Mutating a helical minibinder against a DUF3224 protein

The target is a DUF3224 domain-containing protein from Eubacteriales, possibly a single domain of it, and the binder is an 88-residue minibinder.

Target sequence: MVDGKYSIVMQTPMGPVNGTLTLKTDGERLSGILEAMGGRHPFTGGTVRGDECTFTSVFQTPLGKIQLSVKGLIQGDAFRATARTQMGVITALGKRVHSGGQRKG

Starting design: IAELVRRLKKIIRRTERFVDEGNLSGGDKRRARKLLRLIKKVVRDAEEVLRTDASAAERERARDDLILALAAAHHLLRKLKRAAAARS

This is the structural model for those sequences.
Amino acid sequence: MVDGKYSIVMQTPMGPVNGTLTLKTDGERLSGILEAMGGRHPFTGGTVRGDECTFTSVFQTPLGKIQLSVKGLIQGDAFRATARTQMGVITALGKRVHSGGQRKG
Amino acid sequence: IAELVRRLKKIIRRTERFVDEGNLSGGDKRRARKLLRLIKKVVRDAEEVLRTDASAAERERARDDLILALAAAHHLLRKLKRAAAARS
Repeated sequence: MVDGKYSIVMQTPMGPVNGTLTLKTDGERLSGILEAMGGRHPFTGGTVRGDECTFTSVFQTPLGKIQLSVKGLIQGDAFRATARTQMGVITALGKRVHSGGQRKG
Repeated sequence: IAELVRRLKKIIRRTERFVDEGNLSGGDKRRARKLLRLIKKVVRDAEEVLRTDASAAERERARDDLILALAAAHHLLRKLKRAAAARS
């Protein structure tokens, strides 16, 4: 199950960029929110097959729109992905965020 | 932040020289100069953050913007060098 919140690090040659990725599935459809670069970047229309997910997102940045094509793999709590951009490929690594024990809810 | 600004200014200067001196189409030069203007704005905004009592969130955003701008500037220079080589 890929649903959940992940703390991620996007590993670029210019330095690491931290973020949070929230994934939600509806059947084989994937949607979510990537929180990075000072903003929230929702997406829809991704797909999930087993432990593999794919999605496309468009980032609004001070330099204009940047399109990301992401292929990810979730194995247990670990998230690993590659993202293709107009400027090259970025590797991302992350872990599922645990909220600690059960809480009233 | 200051180190990233220094690095970004260096690649901006390198890229501007290449645009001015390179064997590039007018269209390539125009597109490069447009992107460089946006990159320079990122530098100015980061310098403002350094000069003021900016919040932690403002500093983190500036850092992330600088990282993006550095990546874009390096990518731009590589693209321009390839385009110029193809015209030789």

All structures and binding outcomes here are computed, not measured.

The starting design meets the target mainly through helix 3. Binder L68 sits among target M37, T61, L63 and I66, while binder I67 lies along target M14, G15 and V17. Binder D64 touches target V17 and M37, binder D65 touches target P62, and binder L70 and H74 rest against target M14. Binder R63 and H75 form hydrogen bonds to the target backbone at P16 and Q86 respectively, and H75 also meets target M87. From helix 2, binder L38 and I39 lean on target L63.

Each mutation is made in the binder, on the running best, which at first is the starting design.

1. With A69L, predicted binding comes out far weaker than for the running best. The alanine, on helix 3, only grazes target L63, and with leucine the binder cannot be placed with confidence. There may be too little room for a large side chain here, and alanine stays.

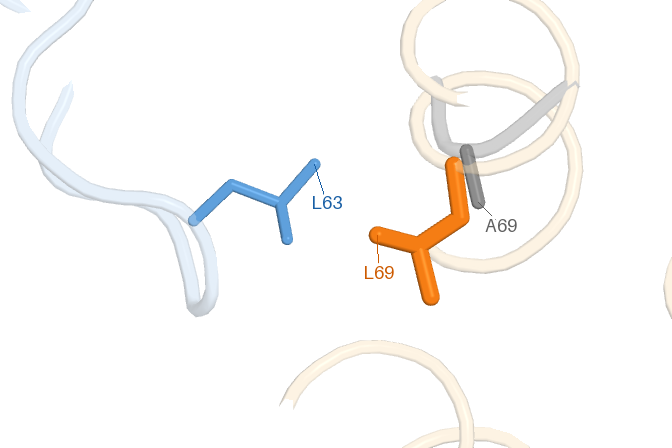
A69L beside target L63, with the old side chain in gray, the new one in orange and the target's residues in blue. Dashes in these pictures mark polar contacts in a single prediction; a bond that most other predictions lack is treated as absent in the text.

2. Against the running best, L68E is predicted to make a far poorer binder. Leucine fits among target M37, T61, L63 and I66, whereas the glutamate variant has no reliable bound arrangement. Burying a charge in this largely nonpolar patch is probably costly, and leucine is kept.

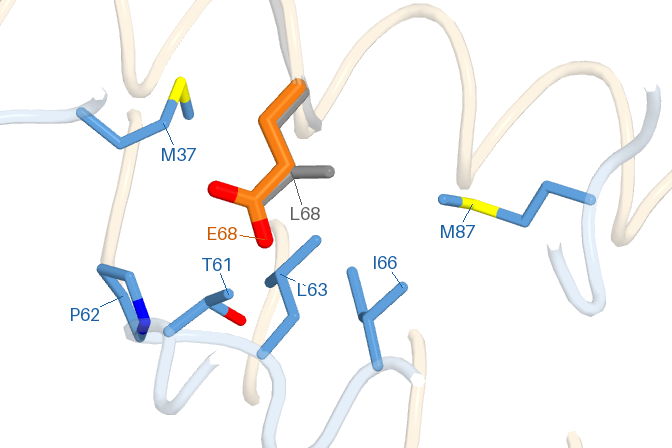
L68E, laid onto the earlier design's pose, with target M37, T61, L63 and I66.

3. The modelled interface for A71W is likely far better than that of the running best. Alanine, on helix 3, scarcely reaches target M14 and M87, but tryptophan packs against both and adds T12, P13, G88 and I90. Its broad ring appears to fill a mostly hydrophobic hollow that a methyl group leaves empty. A71W is carried forward in the new running best.

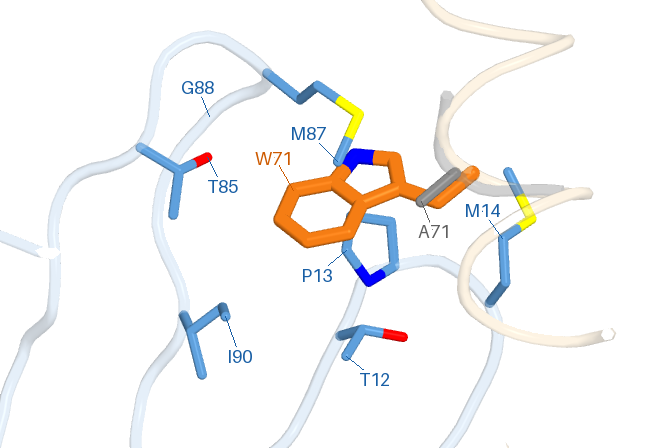
A71W among target T12, P13, M14, M87, G88 and I90.

4. Carrying L38F, the design is expected to bind far more weakly than the running best. This helix 2 residue trades target L63 for P62. Meanwhile binder D65 loses target P62, and binder L68 loses target T61 and I66. The bulkier ring seems to shift the binder enough to disturb helix 3, and the mutation is dropped.

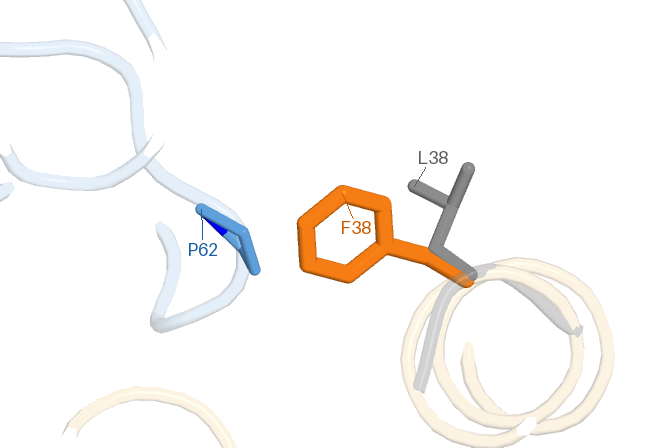
L38F near target P62, with the old binder laid onto the new pose.

5. With L68N, computed binding is far weaker than for the running best. Asparagine is uncharged and close to leucine in size, yet the packing against target M37, T61, L63 and I66 gives way to an uncertain placement. Together with L68E, this suggests that the patch needs a nonpolar partner and that being neutral is not enough. Leucine stays.

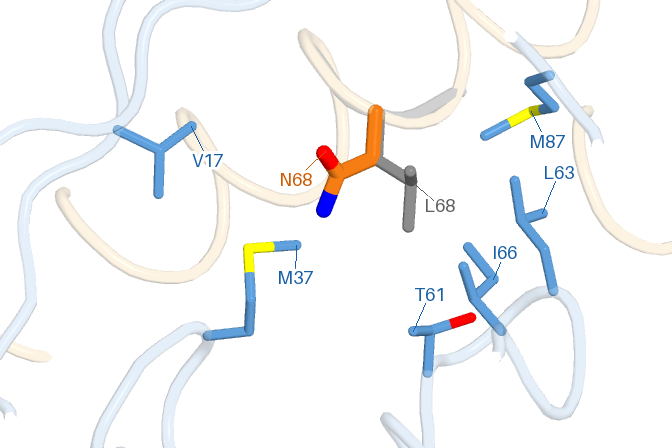
L68N, laid onto the earlier design's pose, with target M37, T61, L63 and I66.

6. Against the running best, I67M is predicted to leave a much poorer binder. Methionine still meets target M14 and G15 but loses V17, and binder D64 also loses that target residue. Both side chains are hydrophobic, so shape is the likely issue: the stiffer, branched isoleucine may sit better along this strand. It is retained.

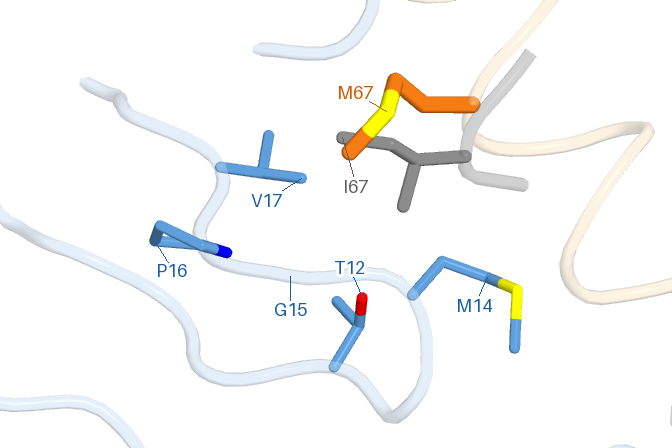
I67M beside target M14, G15 and V17.

7. The predicted interface for W71M is likely worse than that of the running best. Methionine keeps target T12, P13, M14, M87 and I90, giving up only G88. A slim, flexible chain can touch much the same neighbors as a flat ring while probably filling the space less well. Tryptophan stays.

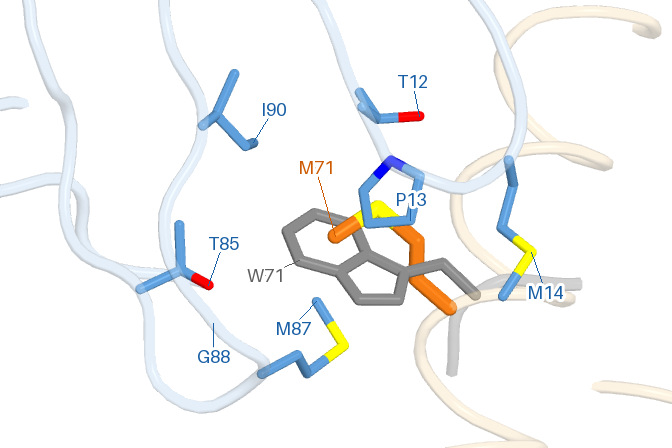
W71M among target T12, P13, M14, M87, G88 and I90.

8. Carrying I67T, the design is predicted to be a weaker binder than the running best. Threonine touches the same target M14, G15 and V17, so the contacts alone do not explain the loss. It shares isoleucine's branching near the backbone, which may be why it costs less than methionine, but it offers less nonpolar surface. The mutation is not kept.

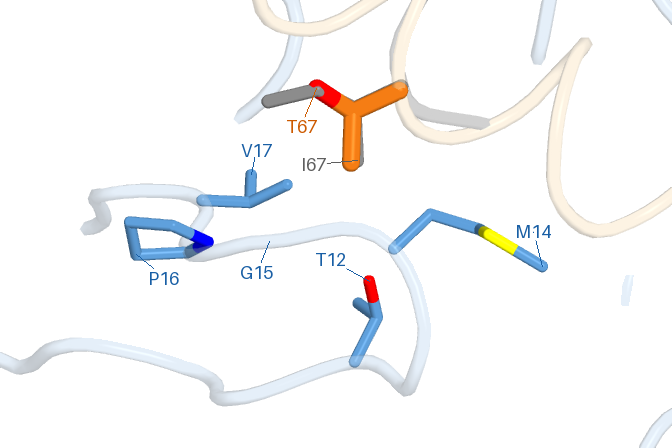
I67T beside target M14, G15 and V17.

9. With R61H, modelled binding comes out about equal to that of the running best. Arginine, on helix 3, touches target G38. Histidine keeps that contact, packs against target M37 and forms a hydrogen bond to its backbone. A new hydrogen bond often just replaces one to water, which may be why no gain appears. Arginine remains.

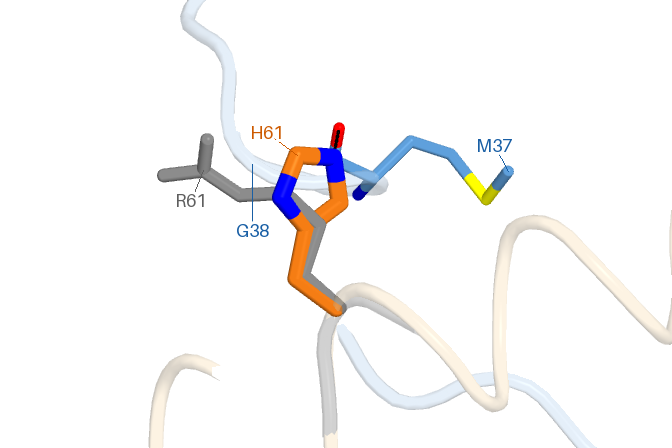
R61H next to target M37 and G38.

10. Against the running best, D64F is predicted to give a far poorer binder. Phenylalanine meets target V17 and M37 as aspartate does, but binder I67 loses target G15 and binder L68 loses target M37. The ring plausibly crowds its neighbors out of position, so nearby hydrophobic residues need not mean there is room for another. Aspartate stays.

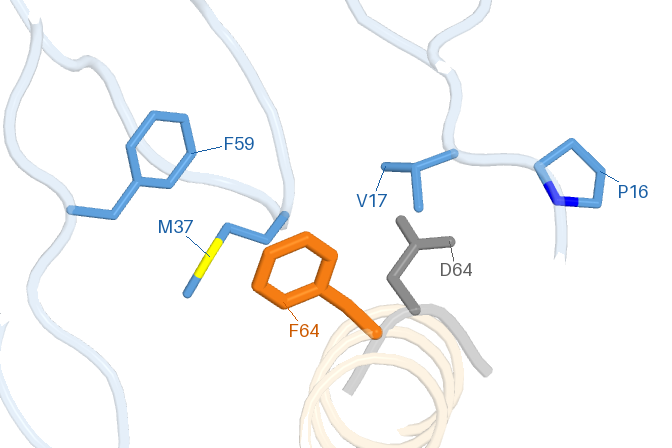
D64F with target P16, V17, M37 and F59.

11. The computed interface for D64Y is likely worse than that of the running best. Tyrosine holds target V17 and M37 and adds G38, but binder I67 comes away from target M14, G15 and V17. As with phenylalanine, an aromatic ring here seems to fit only at the expense of nearby packing, and it is set aside.

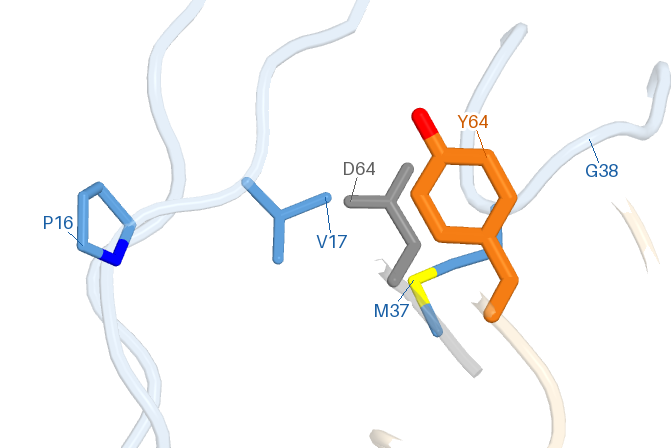
D64Y with target P16, V17, M37 and G38.

12. Carrying R7W, the design is expected to bind more weakly than the running best. Arginine, on helix 1, only brushes target M14, while tryptophan packs against it. That added contact does not account for the decline, and arginine is kept.

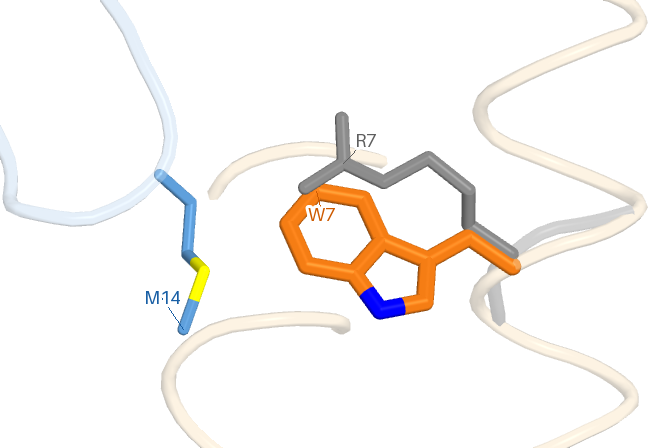
R7W near target M14.

13. With D65F, predicted binding comes out stronger than for the running best. Aspartate, on helix 3, touches only target P62. Phenylalanine packs against both P62 and M37 of the target, and binder L35 gains a contact with target L63. A nonpolar ring probably suits these loop residues better than a carboxylate does. D65F joins A71W in the running best.

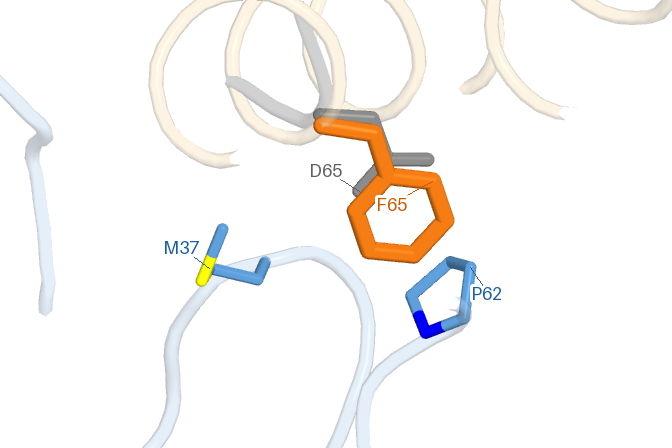
D65F beside target M37 and P62.

14. Against the running best, A56D is predicted to leave binding essentially unchanged. Neither side chain at this helix 3 position makes a lasting contact with the target, so the new charge presumably stays in water. The mutation is not carried forward.

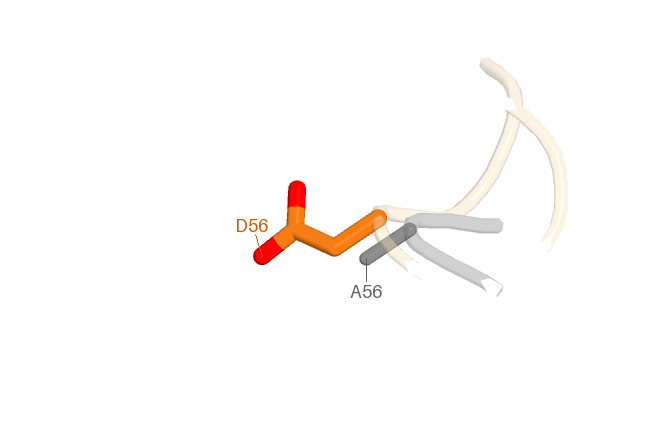
A56D, with no target residue close enough to be drawn.

15. The modelled interface for K79R is likely on a par with that of the running best. One positive side chain replaces another on helix 3, and neither engages the target steadily. Lysine remains.

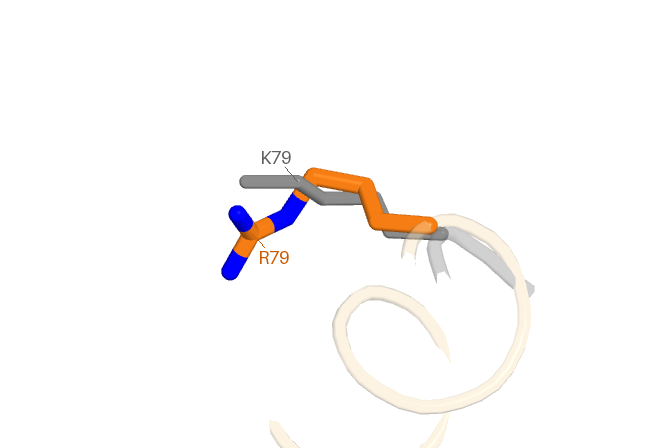
K79R, with no target residue near enough to show.

16. Carrying R61K, the design is expected to bind about as well as the running best. Arginine now touches both target M37 and G38, and lysine keeps only G38. Since R61H gains M37 to no clear effect, this contact probably matters little from position 61. Arginine stays.

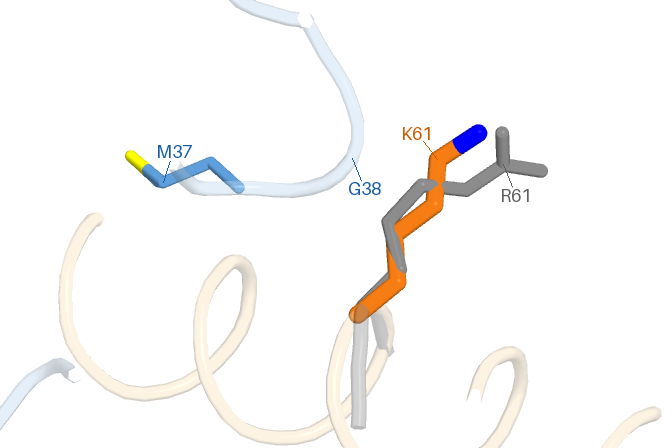
R61K next to target M37 and G38.

17. With A69S, computed binding is about level with the running best. Serine grazes target L63 just as alanine does. Set beside A69L, this suggests that small size matters more here than polarity. Alanine is retained.

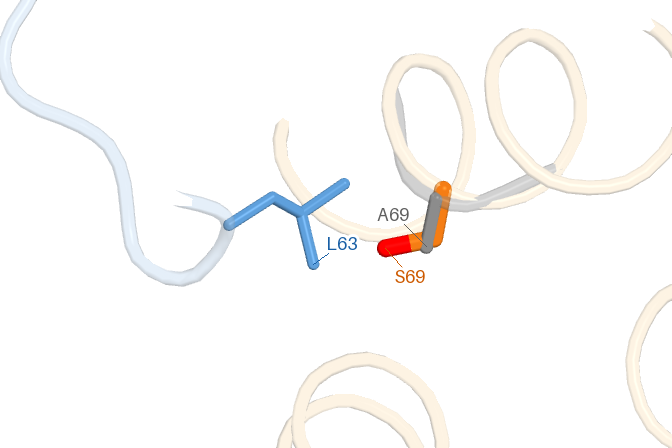
A69S beside target L63.

18. Against the running best, W71T is predicted to make a poorer binder. Threonine keeps only target M87, losing T12, P13, M14, G88 and I90. Like alanine, it appears too short to span the hollow, and tryptophan stays.

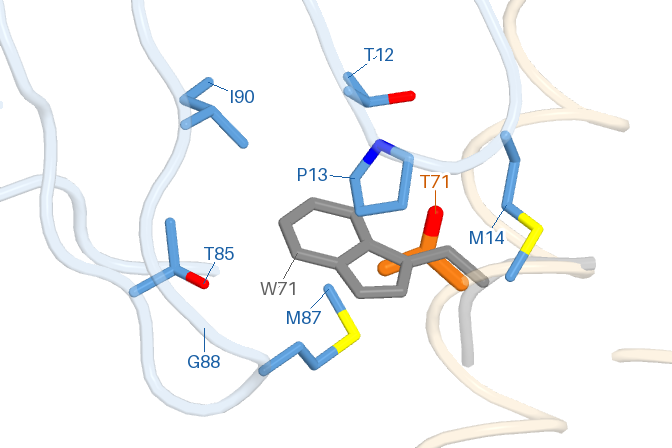
W71T among target T12, P13, M14, M87, G88 and I90.

The best design overall carries A71W and D65F. Its interface is modelled with confidence, and it is predicted to bind far better than the starting design.

Final design: IAELVRRLKKIIRRTERFVDEGNLSGGDKRRARKLLRLIKKVVRDAEEVLRTDASAAERERARDFLILALWAAHHLLRKLKRAAAARS

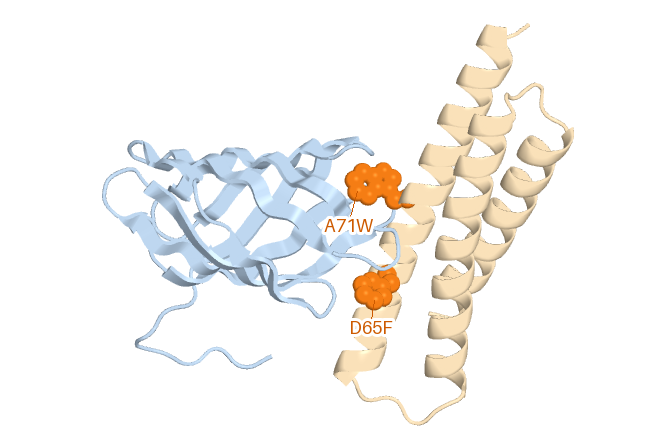
The whole final complex, with the target in pale blue, the binder in pale orange and the side chains from A71W and D65F as orange spheres.

For this target, the predictions favor a largely hydrophobic face on binder helix 3. Position 71 does best with tryptophan, which reaches from target T12, P13 and M14 across to M87, G88 and I90, while alanine, methionine and threonine all fall short. Binder position 65 favors phenylalanine over aspartate against target M37 and P62. Binder position 68 favors nonpolar leucine among target M37, T61, L63 and I66, and position 67 favors branched, hydrophobic isoleucine along target M14, G15 and V17. Around this core, binder L35, L38 and I39 cover target L63, binder L70 and H74 meet target M14, and binder R63 bonds to the backbone of target P16.

The predictions argue against polar or charged residues at binder position 68, aromatic rings at 64, and added bulk at 7, 38 or 69. They are indifferent to the swaps tried at 56, 61 and 79, and to serine at 69. Above all, they favor large nonpolar side chains at 65 and 71, where these appear to fit without displacing binder I67 and L68.